# A nanobody at the loop and strands of CutA

A negatively charged glutamate sits in a loop of CutA, a bacterial divalent-cation tolerance protein, and the starting nanobody was modelled with its side chains gathered around it.

The target sequence: MAAPLPWLVVTTVGSREQAQQLARTIVHLQLAACAQIEAIESIYRWRGEVLEGSEFRVLFKTQPARYAQIEAAIRQHHPYELPAIHALATCAADPAYAAWVTENSAGKGDHVPTGDLL

The starting nanobody: QVQLQESGGGLVQAGGSLRLSCAASGRTNGILSVGWYRQAPGKERELVATISDDGSIEYADSVRGRFTIARDNAKNTVYLQMNSLNPEDTAVYYCNALKPLGGPHIYVDYWGQGTQVTVSS

Folding the sequences together gives this model.
Amino acid sequence: MAAPLPWLVVTTVGSREQAQQLARTIVHLQLAACAQIEAIESIYRWRGEVLEGSEFRVLFKTQPARYAQIEAAIRQHHPYELPAIHALATCAADPAYAAWVTENSAGKGDHVPTGDLL
Amino acid sequence: QVQLQESGGGLVQAGGSLRLSCAASGRTNGILSVGWYRQAPGKERELVATISDDGSIEYADSVRGRFTIARDNAKNTVYLQMNSLNPEDTAVYYCNALKPLGGPHIYVDYWGQGTQVTVSS
Repeated sequence: MAAPLPWLVVTTVGSREQAQQLARTIVHLQLAACAQIEAIESIYRWRGEVLEGSEFRVLFKTQPARYAQIEAAIRQHHPYELPAIHALATCAADPAYAAWVTENSAGKGDHVPTGDLL
Repeated sequence: QVQLQESGGGLVQAGGSLRLSCAASGRTNGILSVGWYRQAPGKERELVATISDDGSIEYADSVRGRFTIARDNAKNTVYLQMNSLNPEDTAVYYCNALKPLGGPHIYVDYWGQGTQVTVSS
């Protein structure tokens, strides 16, 4: 039985500490198998102006079936009022890696009885 | 989407005290500061006091030494203790919360409905 190709779910926060906290929360909930954090610079439009600043991007590796749940959890725990949240589908993946992602993103909540949040 | 509810306003004689409360609810994660503003009839809304997420506090010169802002994290509430009130403090007092919107240096303000403070001679 082939595991589905993983998705990358992406969001951005204002500090490394916020990125780490969000990443820990989502991975502990088993909504993603892995989270990667990178420092980025953002250039964007706001009220007719071009602004820029430093941010941190969080890349979650998860199965497609978790997208609605991970999106809601990210929004719930996000420090921004209007967070950027989106998914990128992969076109190919190492089958053992895809299986590992699926096994480790089974989710918590109502359909997976689990212990305490770690 | 943050909701702010003020309470504690009222009528008081000069020299008296009042304590205002601002309870925050909704998506309060990420709030950078909570503050009190006031607006007297025919005047512009002006800052009274703010408390930031790091604990930094600022006061308007006109209230320094008489008003104290404090935070109760357990109740998600900010208080303004107003002592030695005078008639010039008569105004509608508004709670304000500042939160990051969606990028660096982009913010959204949330406002309460206001509570009236009236100081009689």

All structures and effects on binding described here were computed, and none was measured. Numbering runs sequentially along each chain rather than following an antibody scheme.

That glutamate, CutA Glu81, formed salt bridges with the nanobody's Arg27 in CDR1 and Lys99 in CDR3. CDR3 also reached CutA's strand residues Tyr44 and Trp46, while CDR1 met the end of a helix at His77. Each design was made from the baseline, the best design up to that point, and compared with it. Mutations are always in the nanobody, and the residues they touch are CutA's.

## The Glu81 loop and the helix end

The first design carried Leu101Tyr. The CDR3 leucine had packed against CutA Trp46 and Glu81, with backbone-to-backbone hydrogen bonds to Glu81 and Leu82. Predicted affinity rose, and this design became the baseline. Tyrosine kept those contacts and added packing on Leu82, so its broad ring probably covered the hydrophobic patch more fully.

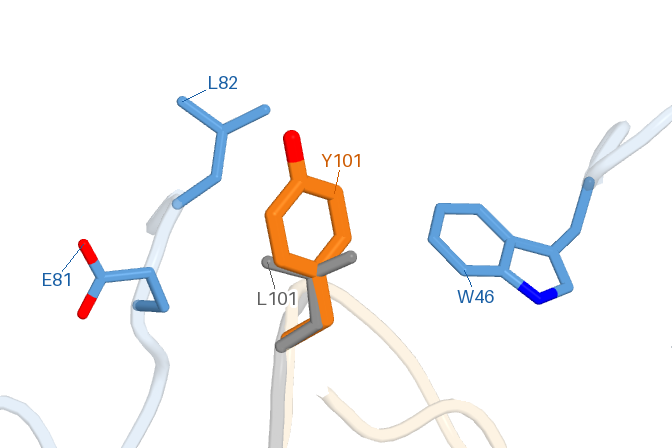
Leu101Tyr beside CutA Trp46, Glu81 and Leu82, with the old side chain gray, the new one orange and target residues blue. In every panel, a dashed line is a polar contact in that particular model; the discussion ignores those that don't recur across predictions.

Asn29Asp changed a CDR1 residue that hydrogen-bonded to the backbone of CutA His77. It was predicted to diminish binding and was set aside. Aspartate only packed against His77, and the nanobody's Lys99 lost its packing on Glu81. A negative charge may be unwelcome near the exposed carbonyl oxygens at a helix end.

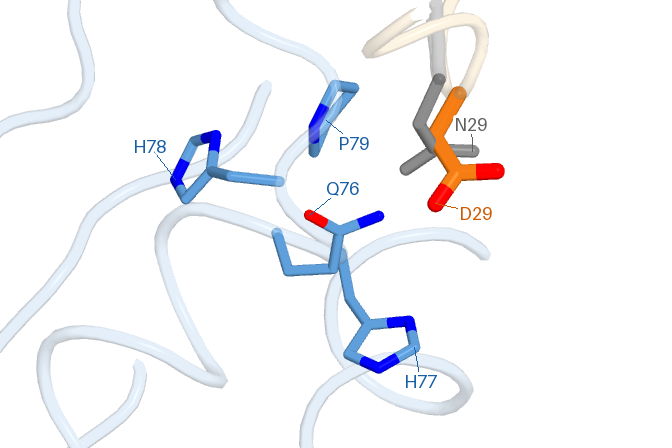
Asn29Asp with CutA Gln76, His77, His78 and Pro79.

## CDR3 against the aromatic strands

Tyr101Phe + Gly103Ser altered the ring lying on CutA Trp46, Glu81 and Leu82, and a glycine that grazed Tyr44, Glu55 and Tyr80. Predicted affinity fell sharply, and the pair was dropped. No reliable bound arrangement emerged, leaving no contacts to interpret. Glycine permits backbone angles that serine disfavors, which might matter in this loop.

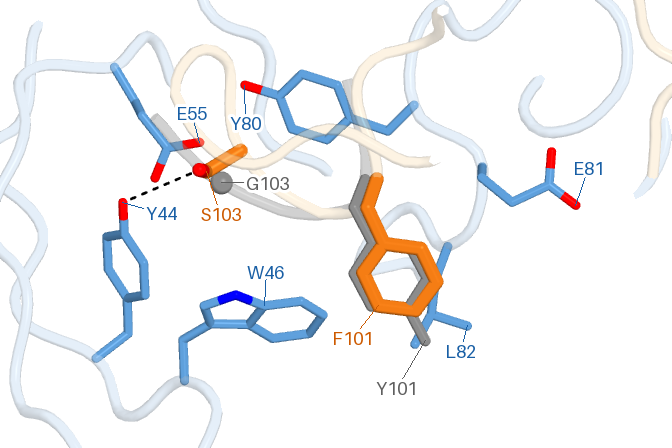
Tyr101Phe + Gly103Ser with CutA Tyr44, Trp46, Glu55, Tyr80, Glu81 and Leu82.

Tyr101Phe + Gly102Leu + Tyr110Trp repeated that ring change. Gly102 had brushed CutA Tyr80 and Leu82, and Tyr110 had hydrogen-bonded to Glu81. Predicted affinity was essentially unchanged, so the baseline stayed. Phe101 kept the tyrosine's contacts, which cast suspicion on Ser103 in the preceding design. Leu102 packed on Trp46 and Leu82, and Trp110 on Glu81, but packing lost by the nanobody's Lys99 and Pro104 may have offset any gain.

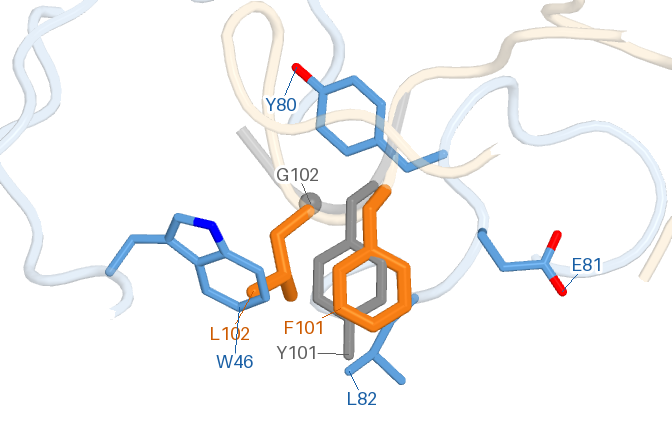
Tyr101Phe and Gly102Leu with CutA Trp46, Tyr80, Glu81 and Leu82.

## Both flanks of the site

In Asn29His + Pro104Ile, the asparagine had bonded to CutA His77, while the proline had rested on Tyr44, Gly53 and Glu55, its backbone bonded to Tyr44. Predicted affinity fell, and neither mutation was kept. His29 retained the bond and packed along His77 to Pro79. Ile104 gained a backbone bond to Glu55 but stopped packing on Tyr44. Losing proline's rigidity may have outweighed the added contacts.

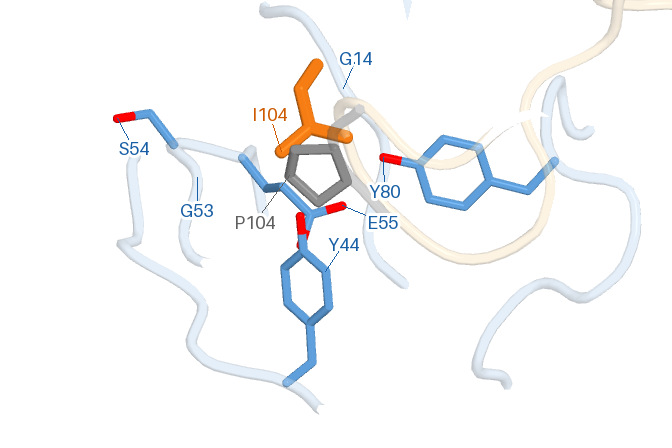
Pro104Ile with CutA Tyr44, Gly53, Glu55 and neighbors.

Gly30Trp + Ile106Phe + Tyr110Asn replaced a glycine skimming CutA Pro79, an isoleucine packed on Tyr44 and Trp46, and the tyrosine bonded to Glu81. The combination was predicted to diminish binding greatly and was discarded. The complex could not be modelled with confidence, so added bulk and the lost ring at 110 both remained suspects.

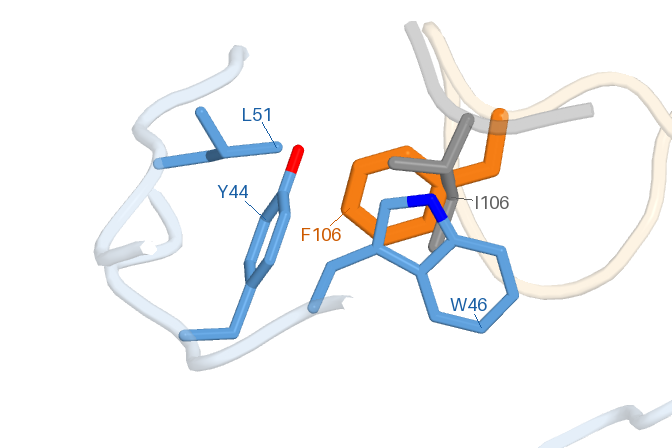
Ile106Phe with CutA Tyr44, Trp46 and Leu51.

Asn29Ser + Tyr110Phe changed the side chains hydrogen-bonded to CutA His77 and Glu81. Together they were predicted to boost binding, and both entered the baseline. Ser29 only grazed the helix end, Phe110 packed on Glu81, and the nanobody's Ile31 and Val34 gained contact with Leu118 in CutA's tail. Neither hydrogen bond seemed essential, suggesting that aspartate's earlier cost came more from its charge.

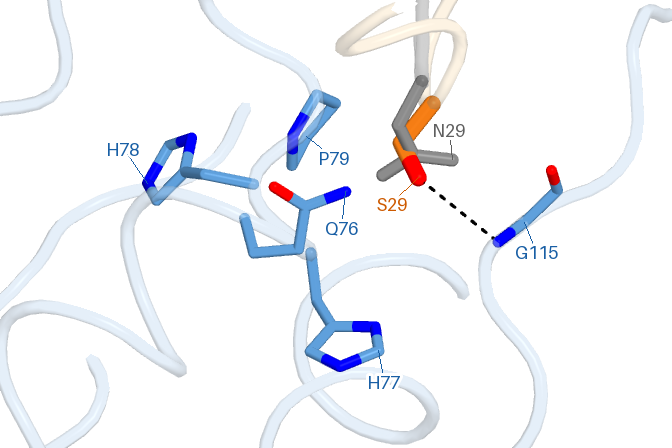
Asn29Ser with CutA Gln76 to Pro79 and Gly115.

## The CDR glycines and their neighbors

Gly30Phe + Lys99Tyr + Gly102Met replaced glycines lying lightly against CutA's loop, plus the lysine that packed on Tyr80 and Glu81 and salt-bridged the latter. Predicted affinity fell, leaving the baseline in place. Phe30 packed along His77 to Pro79, and Met102 on Trp46 and Leu82. Tyr99 still touched Glu81 but could not pair with its charge, and the nanobody's Arg27 lost its bond to the Glu81 backbone. Weaker anchoring there plausibly outweighed the new packing.

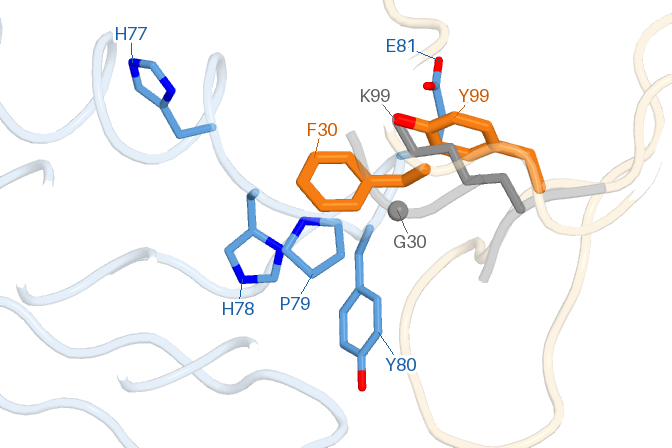
Lys99Tyr and Gly30Phe with CutA His77 to Glu81.

Next came Gly26Lys + His105Trp + Ile106Trp. Gly26 had just reached CutA Gln76, His105 had brushed Tyr44 and Glu52, and Ile106 had packed on Tyr44 and Trp46. A steep fall in predicted affinity ruled the set out. No dependable pose was found, perhaps because adjacent tryptophans crowded the strands.

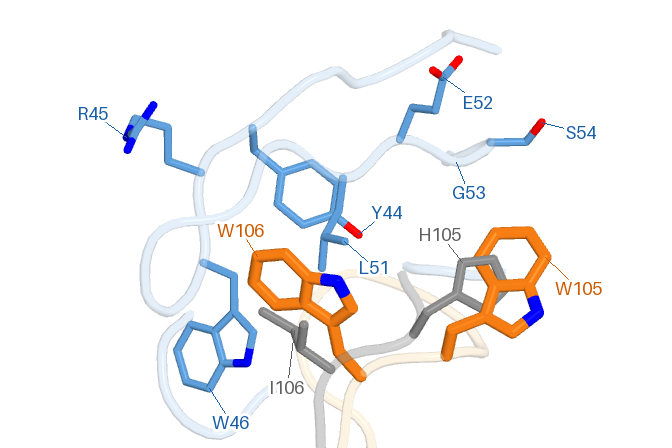
Ile106Trp and His105Trp, laid onto the earlier design's pose, with CutA Tyr44 to Trp46 and Leu51 to Ser54.

Gly30Val + Tyr101Ile + Gly103Phe changed the glycines near CutA Pro79 and Tyr44, along with the ring on Trp46, Glu81 and Leu82. This design was predicted to diminish binding severely and was not kept. Its placement was uncertain, though the result echoed the earlier replacement of Gly103.

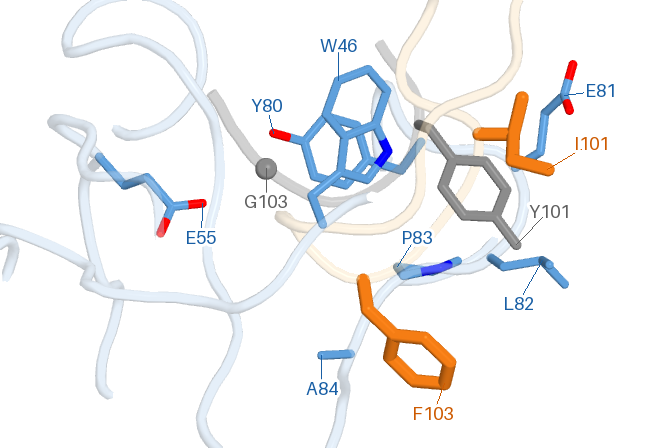
Tyr101Ile and Gly103Phe with CutA Trp46, Glu55 and Tyr80 to Ala84.

With Gly30Leu + Pro104Ser, the glycine beside CutA Pro79 and the proline on Tyr44, Gly53 and Glu55 were exchanged. Predicted affinity fell a long way, and the baseline held. Without a trustworthy pose the cause stayed unclear, although either mutation could have disturbed a loop's shape.

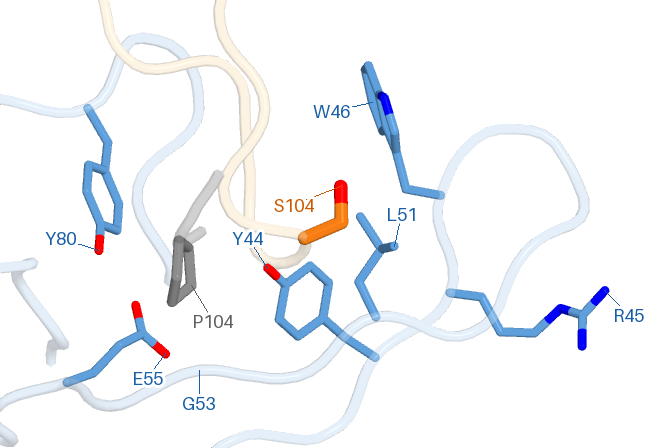
Pro104Ser, laid onto the earlier design's pose, with CutA Tyr44, Gly53, Glu55 and neighbors.

## The patch at Trp46 and Leu82

Gly102Leu + Ile106Ser + Phe110Tyr altered the glycine near CutA Tyr80 and Leu82, the isoleucine on Tyr44 and Trp46, and the ring on Glu81. Predicted affinity held about level, and the mutations were not adopted. Leu102 packed on Tyr44, Trp46 and Leu82, Ser106 kept only Trp46, and Tyr110 regained its bond to Glu81. Leucine may have made up for the smaller residue at 106.

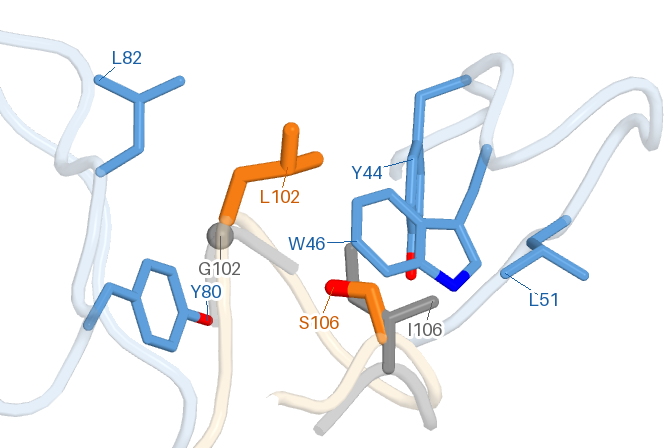
Gly102Leu and Ile106Ser with CutA Tyr44, Trp46, Leu51, Tyr80 and Leu82.

Asp53His + Gly102Asp changed a CDR2 residue that grazed CutA Leu118 and the same glycine by Tyr80 and Leu82. The pair was predicted to diminish binding markedly and was dropped. His53 found no stable partner, Asp102 lay against Leu82, and the nanobody's Pro104 lost its bond to Tyr44. A carboxylate on a hydrophobic patch near Glu81 was a likely liability, though it was not tested alone.

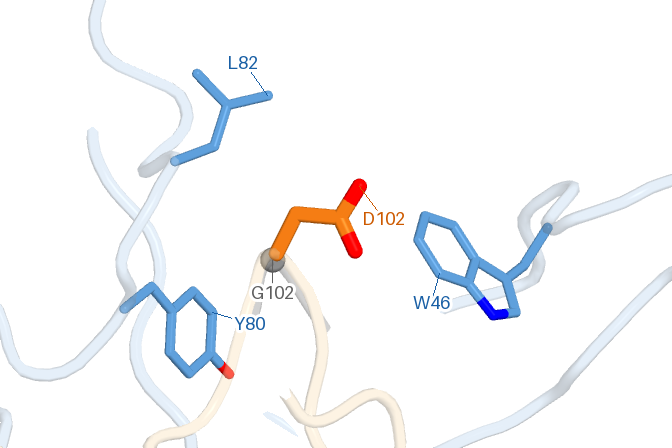
Gly102Asp with CutA Trp46, Tyr80 and Leu82.

## CDR1, the tail and the CDR3 tip

Gly30Leu + Val34Arg replaced the glycine by CutA Pro79 and a valine packed on Leu117 and Leu118. Predicted affinity fell heavily, so neither was retained. No convincing complex was obtained. Arginine would suit those leucines poorly, but Leu30 had also appeared in an earlier steep decline.

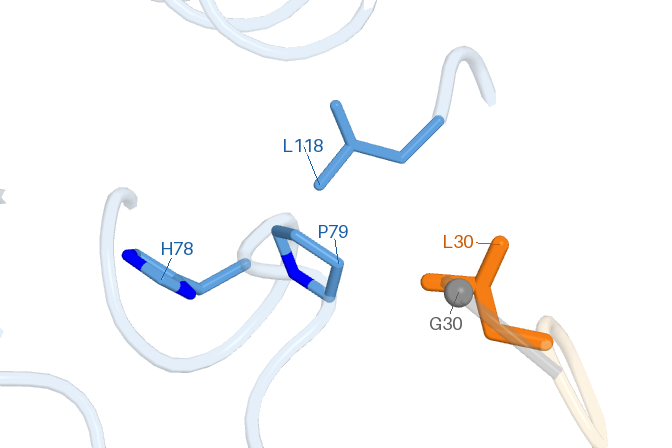
Gly30Leu with CutA His78, Pro79 and Leu118.

In Thr28Val + Ser33Trp + Pro104Met, the threonine had bonded to the backbone of CutA Gly115, the serine had skimmed Leu118, and the proline had rested on Tyr44, Gly53 and Glu55. The fall in predicted affinity was large, and the baseline remained. Val28 traded the bond for packing on Leu117, while Trp33 hardly engaged Leu118. Met104 kept the backbone bond to Tyr44 but, like isoleucine before it, lost the packing there, which may have contributed.

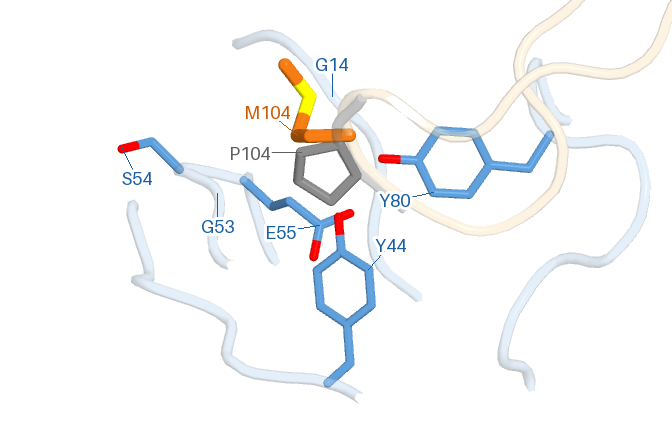
Pro104Met with CutA Gly14, Tyr44, Gly53, Glu55 and neighbors.

Ser29Asn + Gly102Ile + Ile106Thr changed the serine grazing CutA's helix end, the glycine near Tyr80 and Leu82, and the isoleucine on Tyr44 and Trp46. Predicted affinity rose, and all three joined the baseline. Asn29 restored the bond to the His77 backbone, Ile102 packed on Trp46 and Leu82, and Thr106 stayed on Trp46. Leucine and methionine at 102 had made similar contacts without a net gain, so the benefit may have depended on the combination.

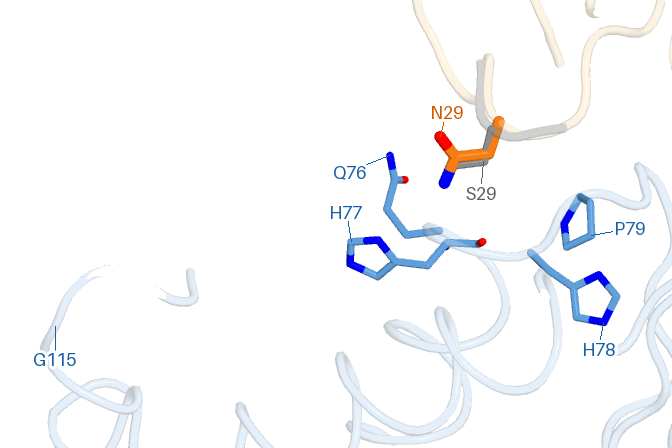
Ser29Asn with CutA Gln76 to Pro79 and Gly115.

## What CutA wants from a binder

That last design was the best overall, differing from the start by Leu101Tyr + Gly102Ile + Ile106Thr + Tyr110Phe. Its predicted affinity was far higher than the start's, although the modelled interface carried only moderate confidence.

The final nanobody: QVQLQESGGGLVQAGGSLRLSCAASGRTNGILSVGWYRQAPGKERELVATISDDGSIEYADSVRGRFTIARDNAKNTVYLQMNSLNPEDTAVYYCNALKPYIGPHTYVDFWGQGTQVTVSS

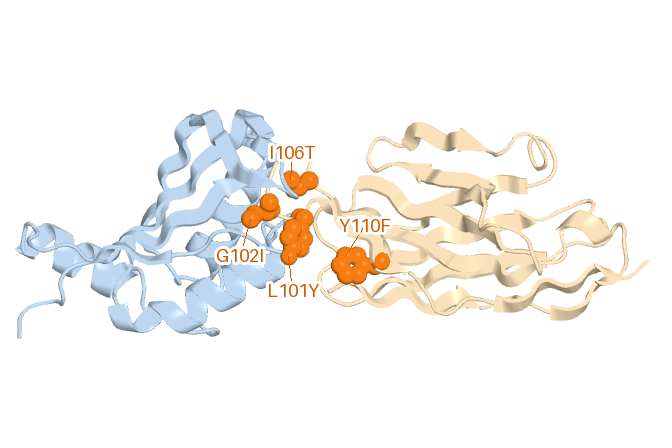
The final complex, with CutA pale blue, the nanobody pale orange and side chains that differ from the start as orange spheres.

The predictions favor surrounding CutA Glu81 with the nanobody's positively charged Arg27 and Lys99, backbone hydrogen bonds from positions 100 and 101, and an aromatic ring at 110. CutA Trp46 and Leu82 suit an aromatic residue at 101, the only gain isolated by a single mutation. They also accept a hydrophobic side chain at 102, alongside a modest one such as threonine at 106. Near CutA His77, the predictions favor a small, neutral, polar residue at 29.

They also favor keeping the nanobody's Gly30, Gly103 and Pro104, and avoiding acidic residues at 29 and 102 or large aromatics at 106. Apart from aspartate at 29, those cautions rest on designs with several mutations, so no single change can be blamed with certainty.